Nanobody design against a Polyangium NUDIX hydrolase

The target was a NUDIX hydrolase from Polyangium, possibly a single domain of the full protein. Its site combined strands, loops and a helix, with aromatic and leucine side chains alongside charged ones.

Target sequence: MKRFVRVIIRTTQGRFLVLRELSRPWWNFPGGKVERDESPIEAARRELMEEVGLDVEPAELELIDHGVFDVRGVAWEGFFYFAHHVRGEAKPREGEDVVSLSWSTLEELSSLASLPGLLEDVARLVQTRGPSTRQR

Starting nanobody sequence: QVQLVETGGGLVQAGGSLRLSCAASGNISGANVWGWFRQAPGKQRELVAAIRSSGSTNYADSVKGRFTISRDNTKGSVYLQMNSLKPEDTAVYYCAAFNFWLSSDGDDYWGRGTQVTVSS

Co-folded model of the target and the binder:
Amino acid sequence: MKRFVRVIIRTTQGRFLVLRELSRPWWNFPGGKVERDESPIEAARRELMEEVGLDVEPAELELIDHGVFDVRGVAWEGFFYFAHHVRGEAKPREGEDVVSLSWSTLEELSSLASLPGLLEDVARLVQTRGPSTRQR
Amino acid sequence: QVQLVETGGGLVQAGGSLRLSCAASGNISGANVWGWFRQAPGKQRELVAAIRSSGSTNYADSVKGRFTISRDNTKGSVYLQMNSLKPEDTAVYYCAAFNFWLSSDGDDYWGRGTQVTVSS
């Protein structure tokens, strides 16, 4: 079964890290496809480093939501992680398709995302957790 | 392989209306967003309107109040009603169906596009 990951990162002020790729007109959480011979946690760590240059320990990734759906006749498993602690400063990485980053509130997620409600629905799942980073 | 086909494009004078239709050649299960995108020459493709499986809609600011997206859940067809058209709306319009959480272009369904030309 094919698998993908998305990683939710929240600041002390309740802002969430979202990015926009060159090939897409909408914002999304960091993440991507799980590669062959890679676990979802390994993929989450790899995608964070590749896309935005953030490091996270495996023990700091909490699975907060999980789903399965059929895309073009192929079943996909989706893994949504909250990162309890990340290290580094988020930046678009050279050689990646990422063109913009934003640290967005729940309200801004509703207005910044090209498809309001999807990002916000996931972000609400982690409102009671502590922040992923001391960044405000 | 499932394909999306757009119809309803064409030449229209400013202030006029067009209705775009998008039909799928088969089942597009797994999609949770359907949308219309447009691309003018020399510009990046931009979202025009989207509708989620819940029925919730989203519109580009430039088309709010003028364009309406809808979906026939039974047929799986998606429509874009375009009113009060402006020359700035001139573009190739694409229908798309995709799962929002997947980032790869290879997992989306896209139409070939239909030309809309709005003359002054």
């Amino acid at each position: 079964m094919k698998r993908f990951v998305r990683v939710i990162i929240r600041t002390t002020q309740g802002r969430f890290l979202v990015l926009r790729e060159l090939s897409r007109p909408w914002w999304n959480f960091p993440g991507g496809k799980v590669e062959r011979d890679e676990s979802p946690i390994e993929a989450a760590r790899r995608e964070l480093m590749e896309e935005v240059g953030l490091d996270v320990e495996p023990a700091e990734l909490e699975l907060i939501d999980h789903g399965v759906f059929d895309v073009r006749g192929v079943a996909w498993e989706g893994f949504f992680y909250f990162a309890h602690h990340v290290r580094g400063e988020a930046k678009p990485r050279e050689g990646e398709d990422v063109v913009s980053l934003s640290w967005s509130t729940l309200e801004e997620l509703s207005s910044l995302a090209s498809l309001p409600g999807l990002l916000e629905d996931v972000a609400r799942l982690v409102q009671t957790r502590g922040p992923s980073t001391r960044q405000r | 392989q499932v394909q999306l086909v757009e119809t309803g494009g064409g030449l229209v004078q400013a202030g006029g209306s067009l209705r775009l239709s998008c039909a799928a050649s088969g089942n597009i299960s797994g999609a949770n967003v359907w949308g219309w995108f447009r691309q003018a020459p020399g510009k990046q493709r931009e979202l025009v309107a989207a509708i989620r499986s819940s029925g919730s809609t989203n519109y580009a600011d430039s088309v709010k109040g003028r364009f309406t997206i809808s979906r026939d859940n039974t047929k799986g067809s998606v429509y874009l009603q375009m009113n009060s058209l402006k020359p700035e709306d001139t573009a190739v319009y694409y229908c798309a169906a995709f799962n929002f959480w997947l980032s790869s272009d290879g997992d989306d369904y896209w139409g070939r596009g239909t030309q809309v030309t709005v003359s002054s």

Every statement about binding here rests on a prediction for the interface, and the structures too were computed, not measured. Residues are numbered sequentially along each chain, not by an antibody scheme.

In the starting model, Phe100, Trp101 and Leu102 of the binder's CDR3 lay against a largely hydrophobic target surface that included Phe4, Trp26, Leu118 and Leu119. Each mutant was made from the incumbent, the best design up to that point, and compared with it.

Ser103Asp, in CDR3, was predicted to leave binding about the same. The aspartate kept the serine's backbone hydrogen bond to target Arg24 and added a salt bridge with target Arg6, but it also sat near the target's negatively charged Glu21. Attraction and repulsion may have cancelled, and the starting design remained the incumbent.

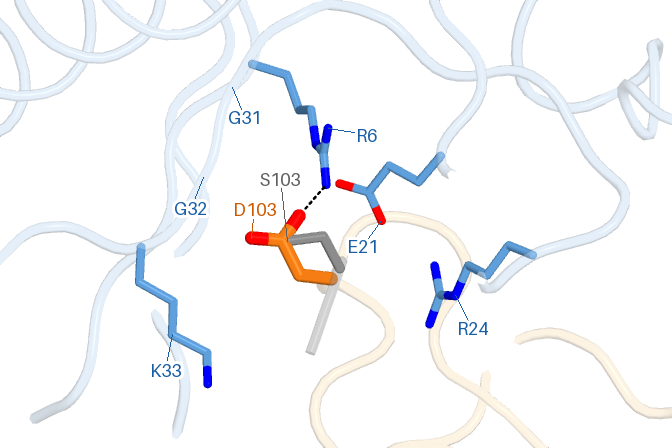
Ser103Asp near target Arg6, Glu21, Arg24 and Lys33, with the old side chain in gray, the new one in orange and target residues in blue. Dashes in these pictures mark polar contacts in a single prediction; the description keeps to bonds found in a majority of the models.

Phe100Leu and Asp108Ser, made together in CDR3, were predicted to impair binding. The phenylalanine had rested against target Trp26, Asn28, Leu115, Leu118 and Leu119, while the aspartate had formed a salt bridge with target Arg24. The mutant could not be placed reliably, so its new contacts were unknown, and neither swap could be blamed alone.

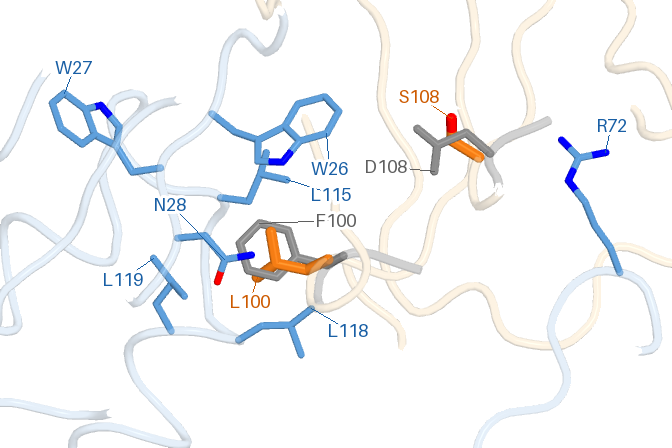
Phe100Leu and Asp108Ser with target Trp26, Asn28, Arg72 and Leu118.

The CDR3 swap Asn99Arg was predicted to impair binding severely. The asparagine had lain against target Phe69, and the mutant gave no trustworthy model of the complex. A long, charged side chain may have been hard to fit beside that ring, although no contacts were available to confirm this.

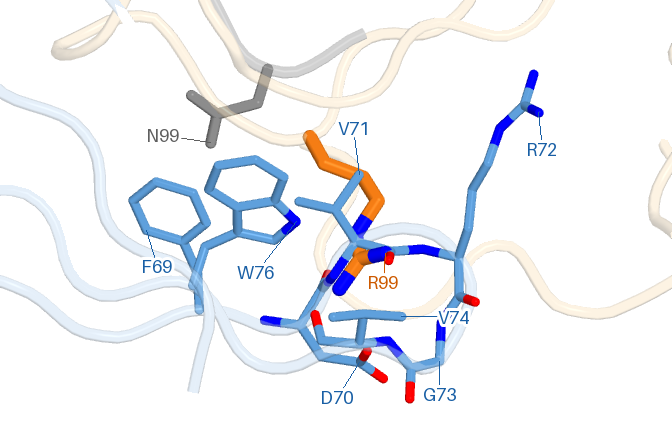
Asn99Arg laid onto the earlier design's pose, near target Phe69, Val71, Arg72 and Trp76.

A mutant combining Tyr59Ser in CDR2 with Gly106Glu in CDR3 was predicted to improve binding. Position 59 had no lasting target contact before or after. At 106, the glycine's backbone hydrogen bond to target Arg72 gave way to glancing contact with target Lys33 and Arg72. An acid plausibly suited these basic neighbours, but the swaps were never separated. Both were carried forward.

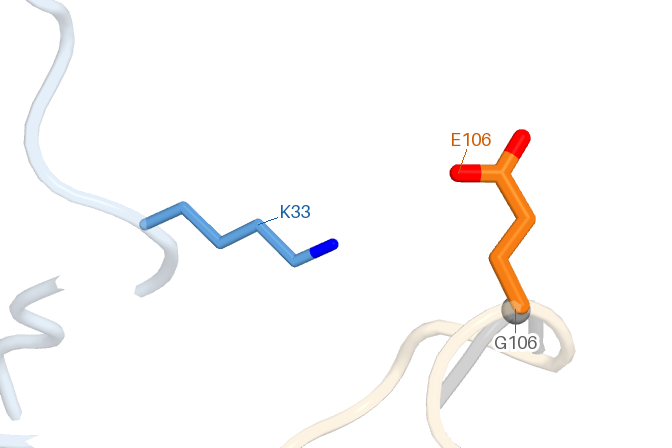
Gly106Glu beside target Lys33.

In CDR2, Arg52Ser was predicted to improve binding. The incumbent's arginine only grazed target Pro116, whereas the serine sat against target Leu118. Elsewhere, binder Ser103 gained hydrogen bonds to target Glu21 and Ser23, and binder Val33 took over from binder Phe37 against target Trp26. Removing a long, little-used side chain may have let the loops settle more favorably. This mutant became the incumbent.

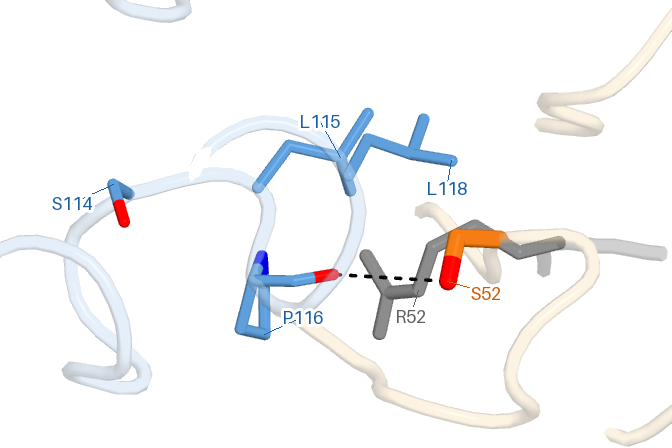
Arg52Ser with target Ser114, Leu115, Pro116 and Leu118.

On this background, Ser103Asp was predicted to make little difference to binding. The backbone hydrogen bond to target Ser23 survived, but the hydrogen bond to target Glu21 became a close approach of like charges, and binder Asn99 lost contact with target Val71. The contacts did not explain why this cost so little. The serine stayed.

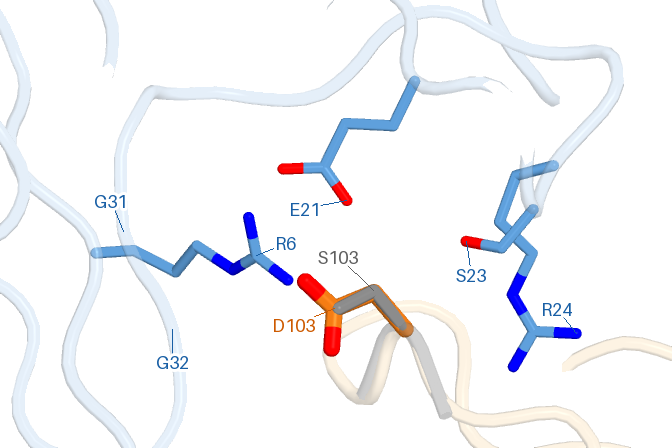
Ser103Asp with target Arg6, Glu21, Ser23 and Arg24.

Phe100Leu on its own was predicted to impair binding. The leucine touched the same target residues as the phenylalanine and kept the backbone hydrogen bond to target Asn28. Contacts shifted elsewhere, however: binder Ser103 lost its bonds to target Glu21 and Ser23, and binder Phe37 replaced binder Val33 against target Trp26. The changed shape may have reseated the binder, at a cost that new packing by its Asn32 and Asn58 did not repay.

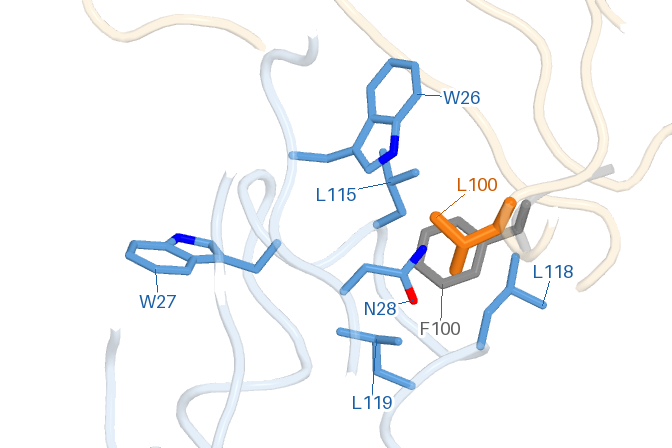
Phe100Leu among target Trp26, Asn28, Leu115, Leu118 and Leu119.

Ala31Met, in CDR1, was predicted to improve binding. The alanine had made no consistent contact, while the methionine reached target Val71, and binder Ser104 gained a hydrogen bond to target Lys33. A longer, flexible, nonpolar side chain probably helped by covering hydrophobic surface beyond alanine's reach. The swap joined the incumbent.

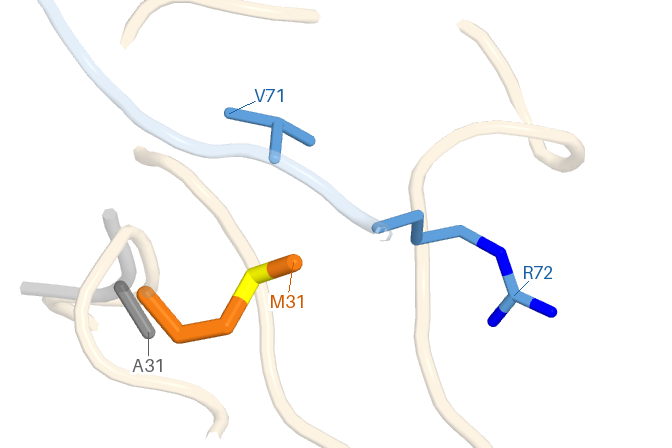
Ala31Met beside target Val71 and Arg72.

With the methionine in place, Ser103Asp was predicted to leave binding essentially unchanged. The aspartate again gave up a hydrogen bond to target Glu21 and brought a like charge close to it, while the backbone bond to target Ser23 held. The side-chain bond was perhaps worth little, and the swap was not kept.

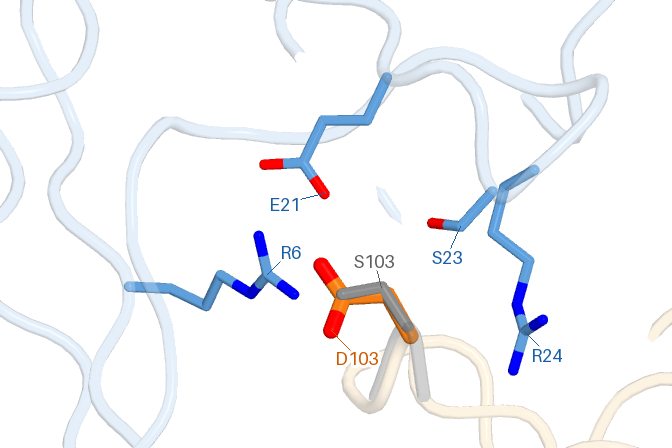
Ser103Asp alongside target Arg6, Glu21, Ser23 and Arg24.

Pairing Phe98Ile with Ser103Asp in CDR3 was predicted to impair binding. The phenylalanine had covered target Arg24 and Trp26, but the isoleucine reached only Trp26. The aspartate formed a salt bridge with target Arg6, lost the serine's hydrogen bonds and lay near target Glu21 and Glu51. Binder Ser104 also let go of target Lys33. Since Ser103Asp alone had been neutral on this incumbent, the loss probably came from Phe98Ile or from the combination.

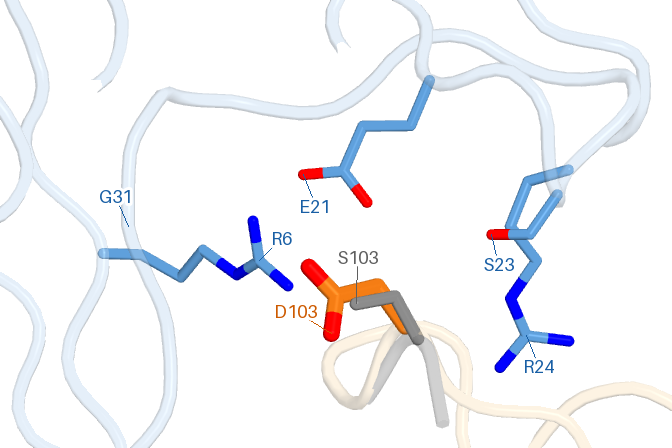
Ser103Asp with target Arg6, Glu21, Ser23, Arg24 and Gly31.

Asn32Met in CDR1 together with Phe98Tyr in CDR3 was predicted to impair binding greatly. The methionine packed against target Phe69 and Leu118, where the asparagine had only brushed Leu118. The tyrosine kept target Trp26 but exchanged Arg24 for Leu115. Meanwhile, binder Gly30 lost its backbone pairing with target Asp70, and binder Ser103 moved from target Glu21 and Ser23 to Arg24. The added packing may have displaced both loops, though either swap could have been responsible.

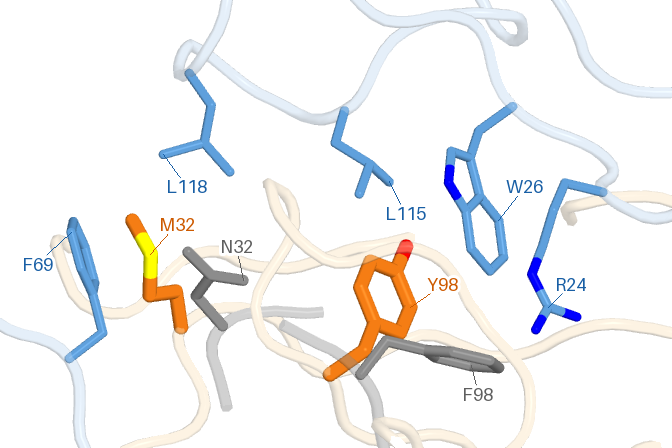
Phe98Tyr and Asn32Met with target Arg24, Trp26, Phe69, Leu115 and Leu118.

The swap Phe100Arg was predicted to impair binding. The arginine hydrogen-bonded to target Asn28 and the backbone of target Trp27 and still touched target Leu118 and Leu119, but the packing against target Trp26 was gone. The new polar bonds probably did not make up for placing a charge in mostly nonpolar surroundings.

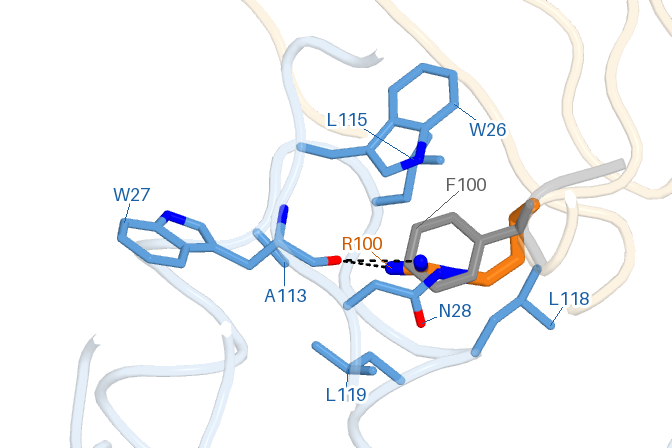
Phe100Arg among target Trp26, Trp27, Asn28, Leu118 and Leu119.

When Asn58Gly in CDR2 was combined with Ser103Asp, predicted binding stayed about level. Position 58 was marginal either way, skimming target Leu115 as asparagine and target Ala113 and Ser114 as glycine. The aspartate lay near target Glu21 and retained the backbone bond to target Ser23. Neither swap was adopted.

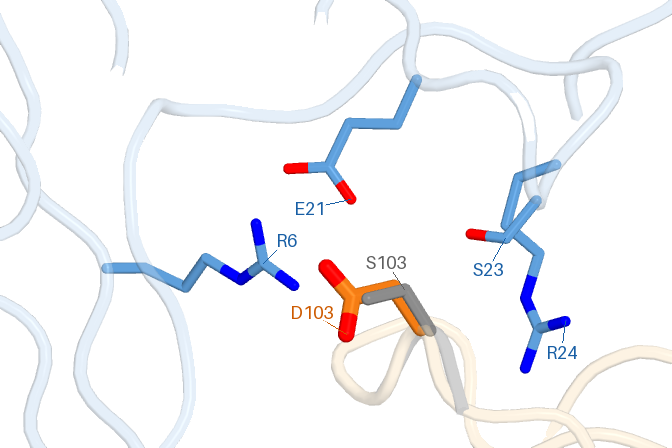
Ser103Asp next to target Arg6, Glu21, Ser23 and Arg24.

Ser54Ala, in CDR2, was predicted to have no appreciable effect on binding. The serine had made only faint contact with target Pro116, Gly117 and Leu118, and the alanine made none that persisted. The hydroxyl apparently contributed little, and the incumbent stood.

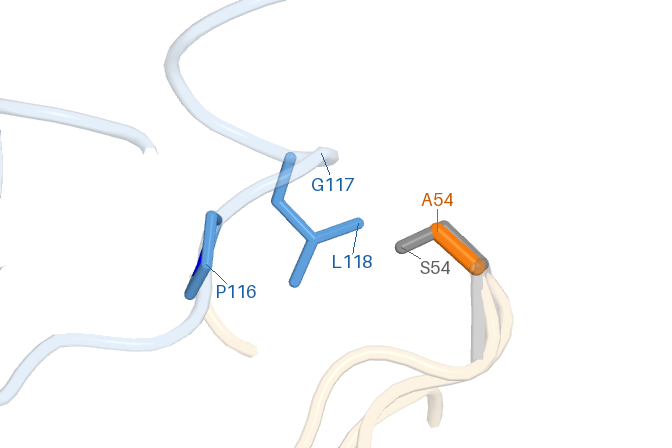
Ser54Ala near target Pro116, Gly117 and Leu118.

For Phe100Ile, binding was predicted to be much like the incumbent's. The isoleucine kept the backbone bond to target Asn28 and packed against target Trp26, Leu115 and Leu118, giving up packing on Asn28 and Leu119. Binder Ser104 lost its bond to target Lys33. An aromatic ring therefore seemed dispensable, although the local contacts did not explain why isoleucine was tolerated when leucine was not. The phenylalanine was retained.

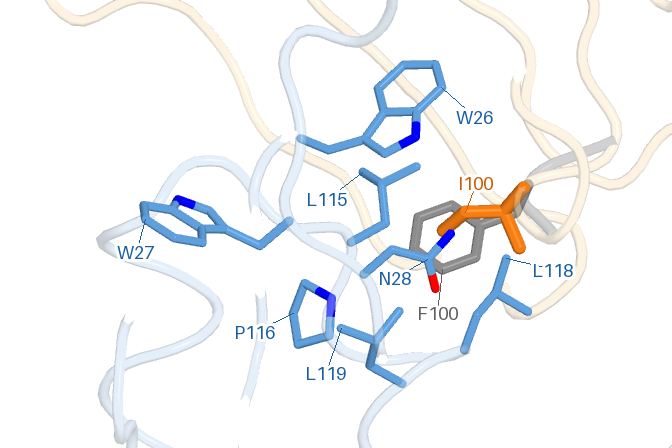
Phe100Ile among target Trp26, Asn28, Leu115, Leu118 and Leu119.

In CDR1, Gly30Leu was predicted to impair binding sharply. The leucine gained packing against target Phe69, Val71 and Trp76, but the glycine's backbone-to-backbone hydrogen bond with target Asp70 disappeared, as did the backbone bond from binder Asp108 to target Arg72. Having no side chain, glycine probably allowed a close approach or a backbone shape that leucine could not match.

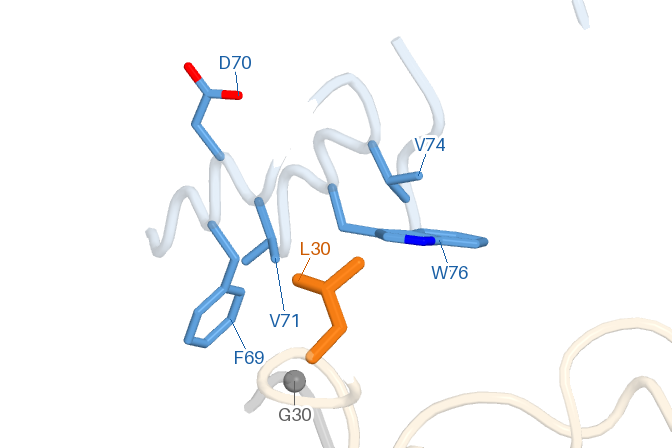
Gly30Leu with target Phe69, Asp70, Val71 and Trp76.

Ser54Thr was predicted neither to improve nor to impair binding noticeably. In place of the serine's light touch, the threonine hydrogen-bonded to the backbone of target Pro116 and rested on target Gly117. As with alanine, the result suggested a peripheral position where contacts counted for little. The swap was not carried forward.

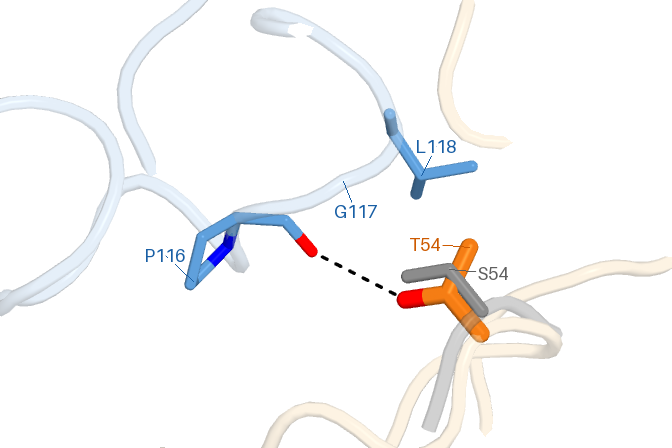
Ser54Thr near target Pro116, Gly117 and Leu118.

A mutant carrying Ser52Arg in CDR2 and Phe100Pro in CDR3 was predicted to impair binding heavily. The arginine kept the serine's contacts with target Pro116 and added packing on target Leu118 and a salt bridge with target Asp121. The proline kept the backbone bond to target Asn28 and touched target Leu115 and Leu118, but no longer packed against Trp26, Asn28 or Leu119. Backbone bonds from binder Gly30 to target Asp70 and from binder Ser103 to target Ser23 also broke. Undoing an earlier gain and stiffening CDR3 may both have contributed.

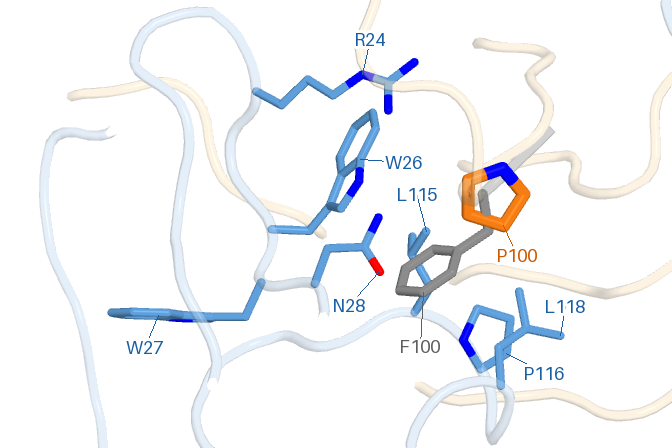
Phe100Pro with target Trp26, Asn28, Leu115 and Leu118.

The best design overall was the incumbent established by Ala31Met, which also carried Arg52Ser, Tyr59Ser and Gly106Glu. It was predicted to bind far better than the starting nanobody, and its interface was modelled with confidence.

Final nanobody sequence: QVQLVETGGGLVQAGGSLRLSCAASGNISGMNVWGWFRQAPGKQRELVAAISSSGSTNSADSVKGRFTISRDNTKGSVYLQMNSLKPEDTAVYYCAAFNFWLSSDEDDYWGRGTQVTVSS

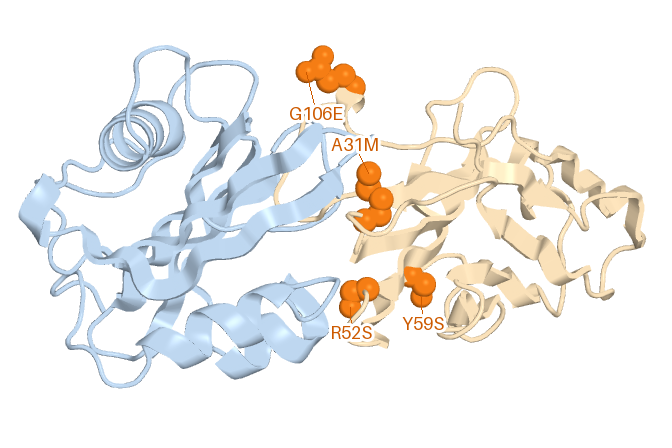
The whole final complex, with the target in pale blue, the binder in pale orange and the side chains that differ from the start as orange spheres.

Against this target, the predictions favored a hydrophobic CDR3 core. Binder Phe98 covered target Arg24 and Trp26, and position 100 did best as phenylalanine or isoleucine against target Trp26 and Leu118. Binder Trp101 lay among target Phe4, Phe29, Phe69, Phe80 and the helix, and binder Leu102 met target Val71 and Trp76, though neither position was varied. Acidic residues complemented the nearby basic ones: in the final model, binder Glu106 and Asp107 formed salt bridges with target Lys33, and binder Asp108 with target Arg24.

Outside CDR3, the predictions favored glycine at binder position 30 for backbone pairing with target Asp70, methionine at 31 to reach target Val71, and a small serine at 52 beside target Pro116. Binder positions 54, 58 and 103 tolerated the alternatives tried without benefiting from them. The swaps to avoid were arginine at 99 or 100, leucine at 30 or 100, and the combinations that altered Phe98 or put proline at 100. Extra side-chain contacts never rescued a mutant that had lost the backbone pairing with target Asp70.